The binder, a nanobody (VHH), covered a patch of strands, loops and a short helical turn on a GFA family protein from Bacilli. Since both the structures and the binding effects described here were model predictions, experiments may show something different.

Target sequence: MIKGNCLCGSVRYEIKEMKGPLVHCHCSFCRKAHSAAFSSNLSALKKDFVLIAGEEFLSSYEATNELSKDKKRYFCANCGSTLWHTKGSAPESMTFKMGCIEEFPDFDEQNFASYHIYRHSDKPWLKYEGLEEYGDTKQ

Starting nanobody sequence: QVQLQESGGGLVQAGGSLRLSCVASGRLSSRDVMVWFRQAPGKERKFVAAILEKEPKYAESVKGRFTISRDNAKNTVHLQMNSLKPEDTAVYYCHSFNLDTFKSYWGKGTQVTVSS

This is the structural model for those sequences.
Amino acid sequence: MIKGNCLCGSVRYEIKEMKGPLVHCHCSFCRKAHSAAFSSNLSALKKDFVLIAGEEFLSSYEATNELSKDKKRYFCANCGSTLWHTKGSAPESMTFKMGCIEEFPDFDEQNFASYHIYRHSDKPWLKYEGLEEYGDTKQ
Amino acid sequence: QVQLQESGGGLVQAGGSLRLSCVASGRLSSRDVMVWFRQAPGKERKFVAAILEKEPKYAESVKGRFTISRDNAKNTVHLQMNSLKPEDTAVYYCHSFNLDTFKSYWGKGTQVTVSS
């Protein structure tokens, strides 16, 4: 089982499997929702998702603009961690914010196509090219 | 709504070739990733190849043997499978995923059987 939790640990969940593509979205909605350079997303079927704990801490936000129509972004009301989103237009699916995934048994990067989208929305102070330049203190 | 229909599966001897096709009923955009997955009996569905516009990506197990391509004029995606092995035996599924909306669609699959 793939396992995720929020920062405070109150919301915990498990997912049987996730399918690609792995999408790194740099749009302004994702940057603001995560307070980060981009969101990392993988989708799964709702039937493969199990909430283990913390239903009382689940809260959601639904933006009103056209691009976010019918999208609900779920987060932990105690710690603010962004967890997943749902869309009314795809009611059988959930999209998980991969920053909260702590265990992914048998993860193999080669089993996922991955894409960075909306790089044109990057802010000058959020640069991500050459990620290795930040992955080691000497390099 | 998009409907995907695979074709071109069948029985082939090891070392042989097959070409799969996936026809989409709706127009595919430059933001749609077209993906092939496969599922062997009793196993989970696994990634094989993807294409965004003209940029392909492959699972390591098929690199050098399989080639994905996309024909926008015919609204079709192909998977050329060469040097086939018995372990390539599976149902092959076409999948579309829109990078902007995250909407996805699945085909019904086409059987590929590779005999030794």
């Amino acid at each position: 089982m793939i396992k995720g939790n929020c920062l405070c640990g109150s919301v915990r969940y498990e997912i049987k499997e996730m399918k690609g593509p792995l999408v790194h979205c740099h749009c302004s909605f994702c940057r603001k929702a995560h307070s980060a350079a981009f969101s990392s997303n993988l989708s799964a079927l709702k039937k493969d998702f199990v909430l283990i704990a913390g239903e009382e801490f689940l809260s959601s936000y639904e933006a009103t603009n056209e691009l976010s129509k019918d999208k609900k972004r779920y987060f932990c009301a105690n710690c603010g961690s962004t967890l997943w989103h749902t869309k009314g237009s795809a009611p059988e699916s959930m999209t998980f914010k991969m920053g909260c995934i702590e265990e992914f048994p048998d993860f193999d990067e080669q089993n996922f196509a991955s894409y960075h989208i909306y790089r044109h929305s990057d802010k000058p102070w959020l640069k991500y090219e050459g990620l290795e330049e930040y992955g080691d203190t000497k390099q | 709504q998009v409907q995907l229909q695979e074709s071109g599966g069948g029985l082939v001897q090891a070392g042989g070739s097959l070409r799969l096709s996936c026809v989409a009923s709706g127009r595919l955009s430059s933001r749609d990733v077209m993906v092939w997955f496969r599922q062997a009996p009793g196993k989970e569905r696994k990634f094989v190849a993807a294409i965004l516009e003209k940029e392909p990506k492959y699972a390591e197990s098929v690199k050098g043997r399989f080639t994905i391509s996309r024909d926008n004029a015919k609204n079709t995606v192909h998977l050329q499978m060469n040097s086939l092995k018995p372990e390539d035996t599976a149902v092959y599924y076409c999948h579309s995923f829109n990078l902007d909306t995250f909407k996805s669609y699945w085909g019904k699959g086409t059987q590929v059987t590779v005999s030794s």

Residues were numbered sequentially along each chain, not by an antibody scheme. At the start, CDR2 lay against target A113, S114 and Y115, while CDR3 reached target P21, V23, H85, K87, T95, I117 and Y118. Binder V33 in CDR1 touched target P21 and Y115, and framework residues met target K19, Q110 and N111. Every substitution was in the binder, and each mutant was made from and compared with the best design so far.

The first mutant was L52→F + D100→V + T101→P. In CDR2, L52 had rested on target Y115; in CDR3, D100 had hydrogen-bonded to target Y118, and the T101 backbone to target K87. Predicted binding was greatly reduced, and the starting design was kept. No reliable binding mode emerged. A bulkier ring at 52 or a proline constraining CDR3 could have been responsible, but the substitutions were not separated.

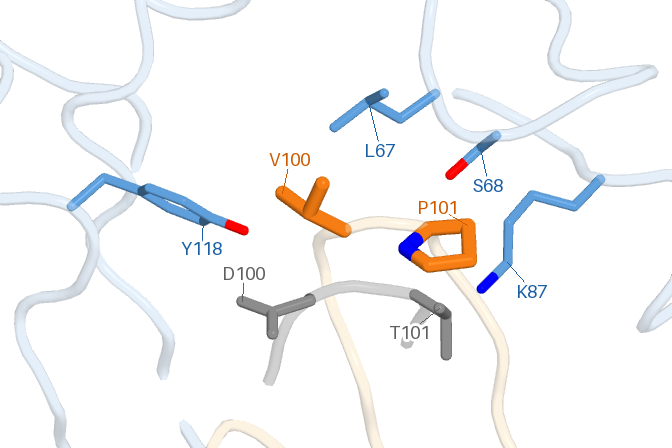
D100→V and T101→P are shown near target L67, S68, K87 and Y118, with old side chains in gray, new ones in orange and target residues in blue. Throughout, dashed lines are the polar contacts of just the one model drawn; the discussion ignores those that don't recur across predictions.

F102→I replaced a CDR3 ring that had lain against target V23, N41, H85 and T95. The substitution was predicted to be beneficial and was carried forward. Isoleucine contacted target K87, A90 and S93 instead. Binder D100 and T101 lost their hydrogen bonds, but R31 gained one to target Y118, and the L52 and E55 backbones bonded to target Y115. Removing the ring may have let the nanobody settle better around that tyrosine.

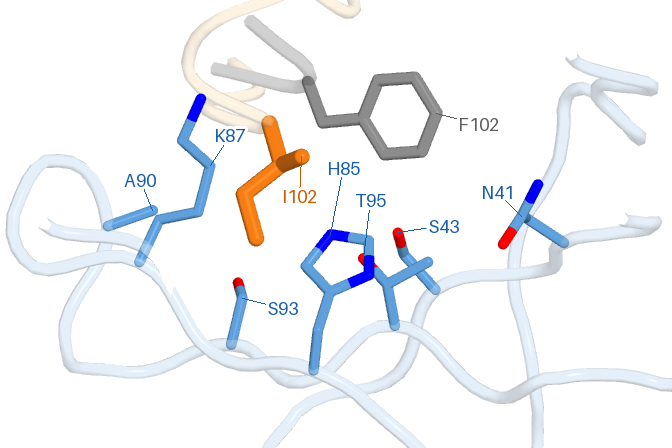
F102→I is shown with target H85, K87, A90, S93 and T95.

R31→M + I102→E + S104→E came next. R31 in CDR1 had stacked against and hydrogen-bonded to target Y118, I102 had touched target K87, A90 and S93, and S104 in CDR3 had no lasting partner. The combination was computed to be favorable and became the best design so far. E102 formed a salt bridge with target K87 and hydrogen bonds with target H85 and T95. M31 stayed against target Y118, to which binder D100 bonded again, while E104 made no persistent contact. A carboxylate matching that polar, positively charged site was a plausible source of the gain, although it was not tested alone.

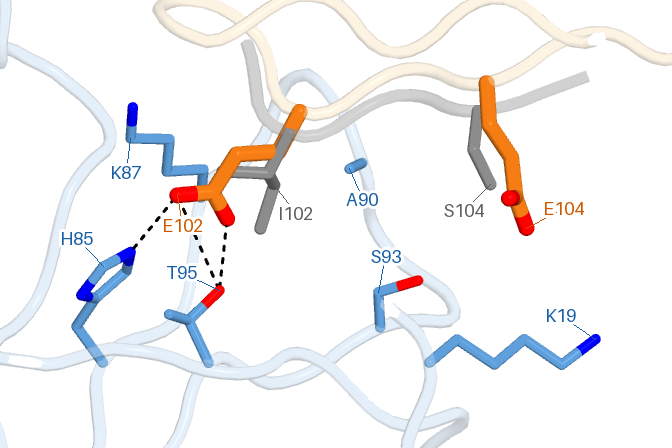
I102→E and S104→E are shown with target K19, H85, K87 and T95.

A50→P + L52→S altered two CDR2 residues that each contacted target Y115 and hydrogen-bonded to it through the backbone. The pair was predicted to be strongly deleterious and was discarded. P50 only grazed target A113 and Y115, S52 had no stable contact, and binder E55 also let go of the tyrosine. Proline lacks an amide hydrogen and serine offers little nonpolar surface, so either might have undermined the hold on this ring.

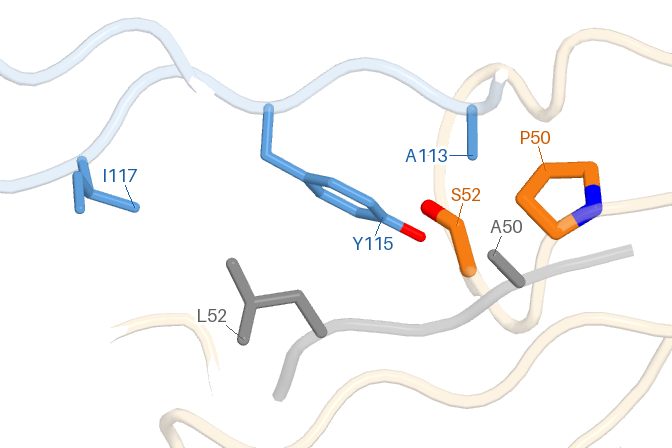
A50→P and L52→S are shown with target A113, Y115 and I117.

In P56→K + F97→Y, the CDR2 proline had only brushed target Y115, and the CDR3 phenylalanine had sat on target P21. Predicted binding was reduced, so neither substitution was retained. Y97 still met target P21 and K56 found no partner, but the backbone bonds from binder L52 and E55 to target Y115 disappeared, as did the contact of binder L99 with target I117. The proline may have helped shape CDR2, though the added hydroxyl at 97 could also have contributed.

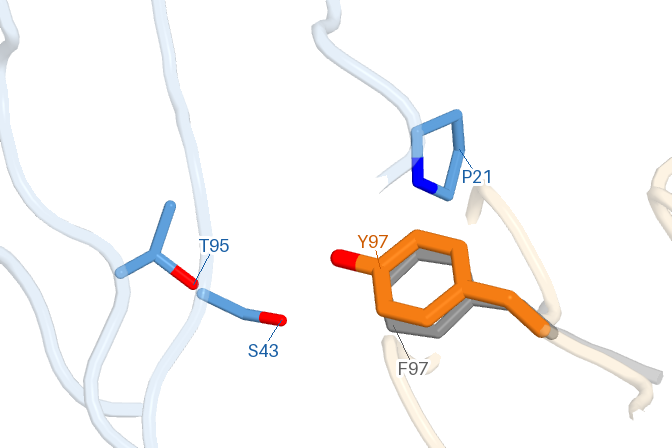
F97→Y is shown with target P21, S43 and T95.

S30→N + K57→R changed a CDR1 serine with no regular target contact and a CDR2 lysine that lay on target Y115 and hydrogen-bonded to the target S114 backbone. Predicted binding was improved, and both substitutions were carried forward. R57 preserved those interactions and also contacted target A113, whereas N30 remained unengaged. The broad, flat guanidinium group probably suited this surface, though an indirect effect of N30 was not excluded. In this design, binder E104 also formed a salt bridge with target K19.

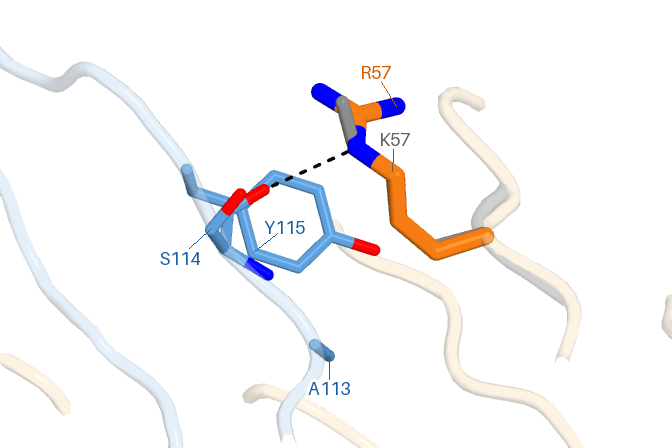
K57→R is shown with target A113, S114 and Y115.

The mutant L52→G + P56→I + E104→P replaced the leucine on target Y115, the proline at the edge of that ring and the glutamate paired with target K19. It was computed to be highly unfavorable and was dropped. The nanobody shifted, leaving the new residues with faint contacts at most. Binder E55 and R57 lost their hydrogen bonds to target Y115 and S114, respectively, and binder V33 left target P21. Weakening CDR2 and removing the salt bridge could both have played a part.

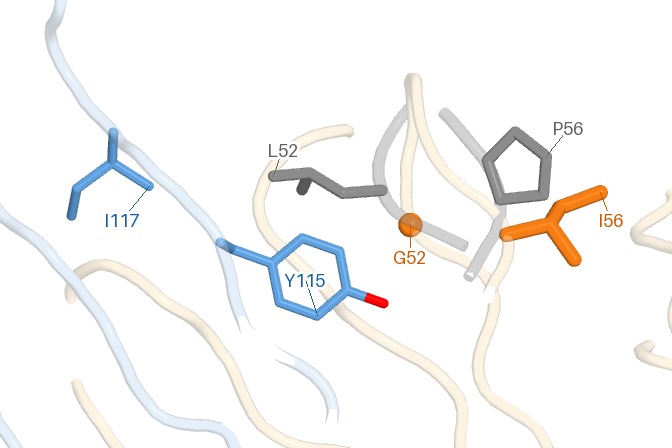
L52→G and P56→I are shown with target Y115 and I117.

R57→V removed the arginine that spanned target A113 and Y115 and bonded to the target S114 backbone. This was predicted to be deleterious, and arginine was kept. Valine still touched target Y115 but lost the other interactions, and binder M31 and D100 disengaged from target Y118. New backbone bonds from binder A50 and I51 to target Y115 did not compensate. The site appeared to favor a longer side chain able to donate a hydrogen bond.

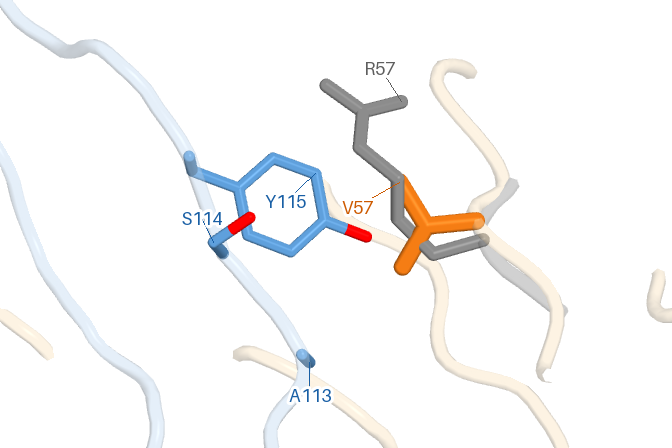
R57→V is shown with target A113, S114 and Y115.

D100→V was then tested alone. The aspartate had hydrogen-bonded to target Y118 and, through its backbone, to target K87. The substitution was predicted to be neutral and was not adopted. Valine gave up the bond to target Y118, but its backbone bonded to both target S68 and K87. The carboxylate therefore seemed dispensable, which pointed toward L52→F or T101→P as the difficulty in the first mutant, albeit in a different background.

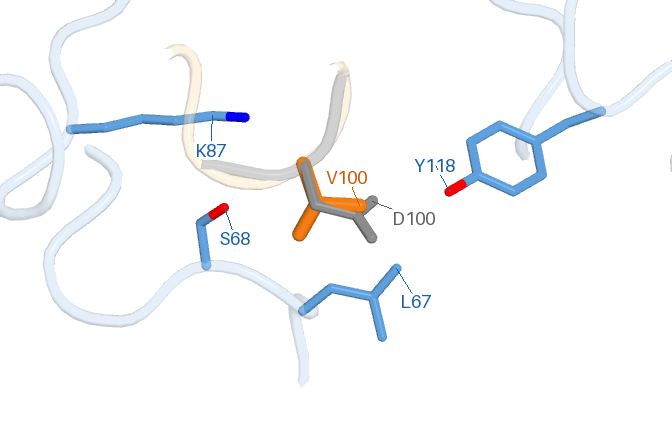
D100→V is shown with target L67, S68, K87 and Y118.

M31→L + V33→P + F97→R involved nonpolar contacts throughout: M31 with target Y118, V33 with target P21 and Y115, and F97 with target P21. Predicted binding fell sharply, and the mutant was set aside. It could not be placed on the target with confidence. Proline may have distorted the end of CDR1, or arginine may have brought a charge into a nonpolar contact, but the individual effects remained unknown.

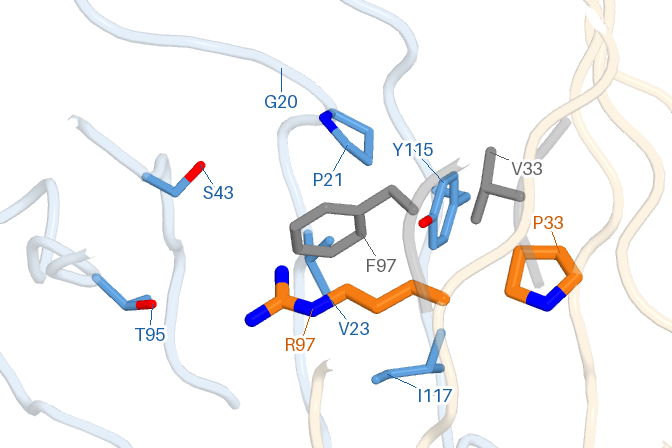
F97→R and V33→P are shown with target P21, V23, Y115 and I117.

L52→R exchanged the leucine that rested on target Y115 and bonded to it through the backbone. The change was computed to be unfavorable, so leucine stayed. Arginine maintained both interactions, and the only loss was between binder V33 and target P21. These contacts explained little, although a long, charged side chain might have fitted less snugly.

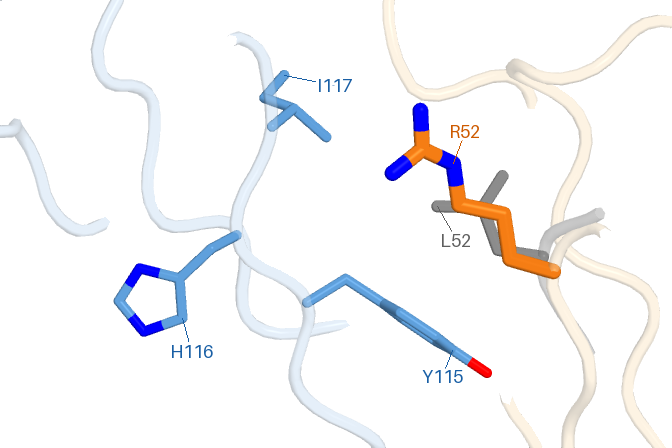
L52→R is shown with target Y115, H116 and I117.

R57→G deleted the side chain that engaged target A113, S114 and Y115. The effect was predicted to be severely deleterious, and the substitution was rejected. Glycine scarcely reached target Y115, and a new backbone bond from binder I51 to that residue was no replacement. The penalty exceeded that of valine, suggesting that covering the tyrosine mattered as well as bonding to target S114.

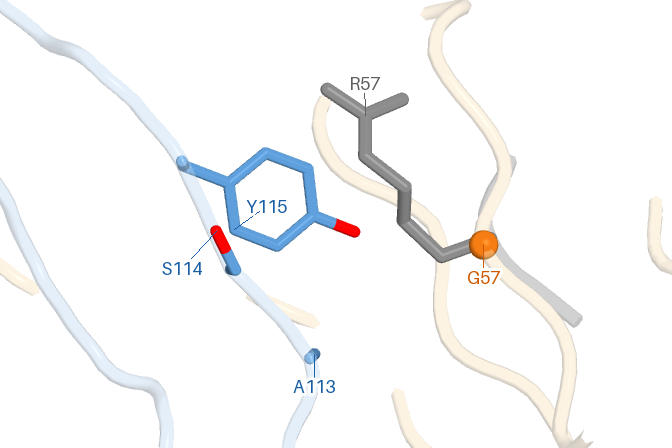
R57→G is shown with target A113, S114 and Y115.

L52→G, on its own, removed the leucine side chain from target Y115. Predicted binding was greatly reduced, leaving the best design so far in place. Glycine made only marginal contact with target Y115 and Y134, and the nanobody moved. Binder E55 lost its bond to target Y115, while binder V33 and L99 parted from target P21 and V23, respectively. Leucine thus seemed to help position the whole interface, and its removal could have sufficed to explain the earlier triple mutant containing L52→G.

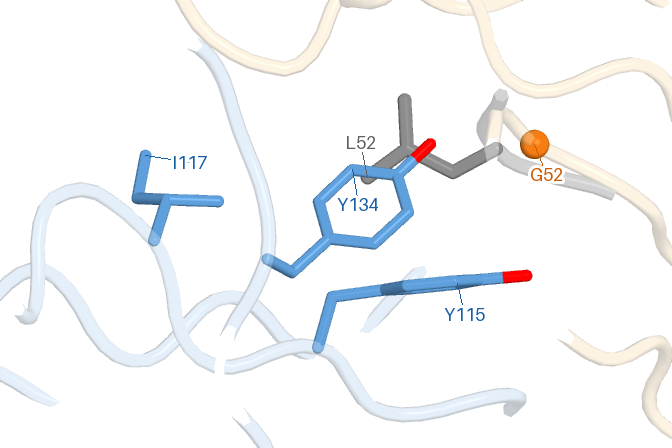
L52→G is shown with target Y115, I117 and Y134.

P56→L + R57→W changed the proline bordering target Y115 together with the arginine lying across target A113 to Y115. The pair was computed to be very unfavorable and was not kept. No dependable complex was obtained. Tryptophan may have been too bulky, or the loop may have needed its proline.

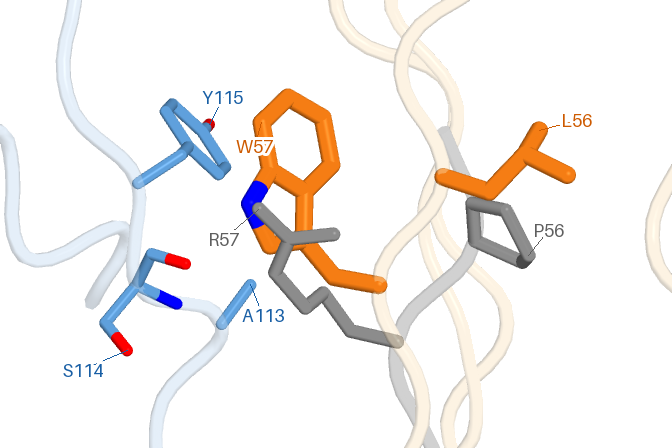
R57→W and P56→L are shown with target A113, S114 and Y115.

In N30→S + M31→A + E102→L, N30 had been unengaged, M31 had touched target Y118, and E102 had bonded to target H85, K87 and T95. The mutant was predicted to be strongly deleterious and was abandoned. L102 kept only a nonpolar contact with target K87, S30 and A31 barely reached target K138, and binder D100 lost its bond to target Y118. Loss of the glutamate's polar network was a likely cause, possibly compounded by the shorter side chain at 31.

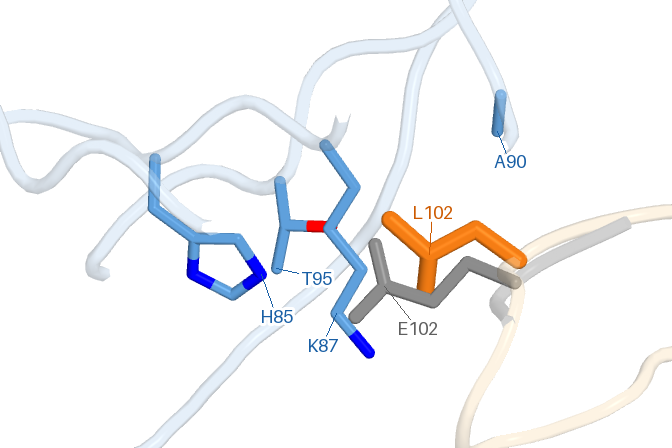
E102→L is shown with target H85, K87, A90 and T95.

I51→L + R57→H + E104→R replaced a CDR2 isoleucine that skimmed target Y115, the arginine bonded to target S114 and the glutamate paired with target K19. Predicted binding was essentially unchanged, and the best design so far was retained. H57 reproduced the arginine's contacts, and the backbones of binder A50 and L51 bonded to target Y115. R104 traded the salt bridge for hydrogen bonds to target S43 and the target G20 backbone. Positions 57 and 104 apparently tolerated other hydrogen-bonding side chains, although gains and losses might have cancelled.

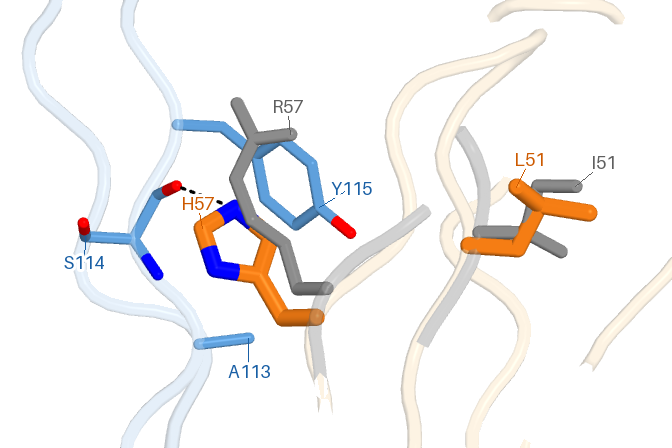
R57→H and I51→L are shown with target A113, S114 and Y115.

L52→I swapped the leucine on target Y115 for its isomer. Predicted binding was reduced, and leucine again remained. Isoleucine still contacted the ring but lacked the backbone hydrogen bond, and binder L99 lost contact with target I117. Branching closer to the backbone may have disturbed the local geometry, implying that shape mattered beyond hydrophobicity.

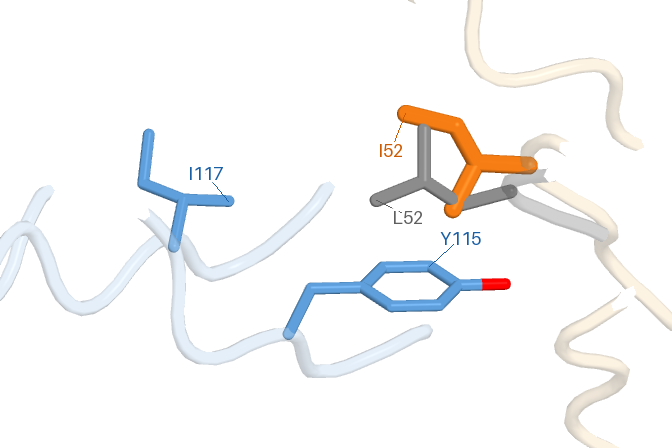
L52→I is shown with target Y115 and I117.

The best design overall was the one obtained with S30→N + K57→R. Relative to the start, it carried S30→N + R31→M + K57→R + F102→E + S104→E, its predicted binding was greatly improved, and its interface was modelled with confidence.

Final nanobody sequence: QVQLQESGGGLVQAGGSLRLSCVASGRLSNMDVMVWFRQAPGKERKFVAAILEKEPRYAESVKGRFTISRDNAKNTVHLQMNSLKPEDTAVYYCHSFNLDTEKEYWGKGTQVTVSS

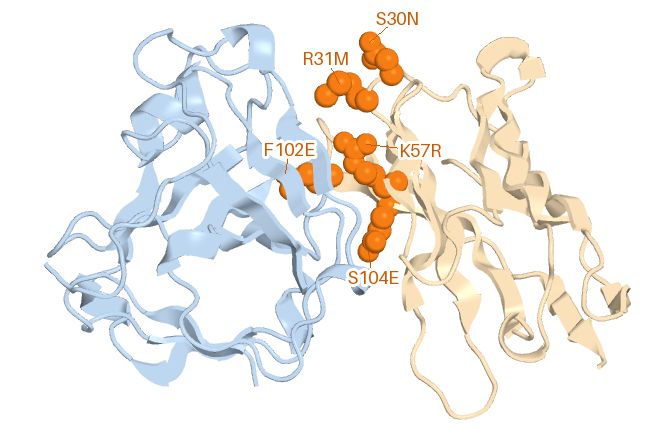
The final complex is shown with the target in pale blue, the binder in pale orange and the side chains that differ from the start as orange spheres.

The predictions favored a binder that enclosed target Y115 with CDR2. Leucine was preferred at binder position 52, where its backbone and that of E55 bonded to the tyrosine. Position 57 called for a side chain that could cover target A113 and Y115 and donate a hydrogen bond to the target S114 backbone: arginine served, and histidine appeared tolerated in one combination. In CDR3, the favored designs had glutamate at 102 facing target H85, K87 and T95. Nonpolar residues at binder 31, 33, 97 and 99 covered target Y118, P21, V23 and I117, though their separate contributions were not established. Positions 100 and 104 seemed more permissive.

The predictions argued most clearly against glycine at 52 or 57, and also against arginine or isoleucine at 52 and valine at 57. Introducing prolines into the binding loops, replacing binder P56 and exchanging binder E102 for leucine all accompanied poorer predicted binding, but only in combination with other substitutions.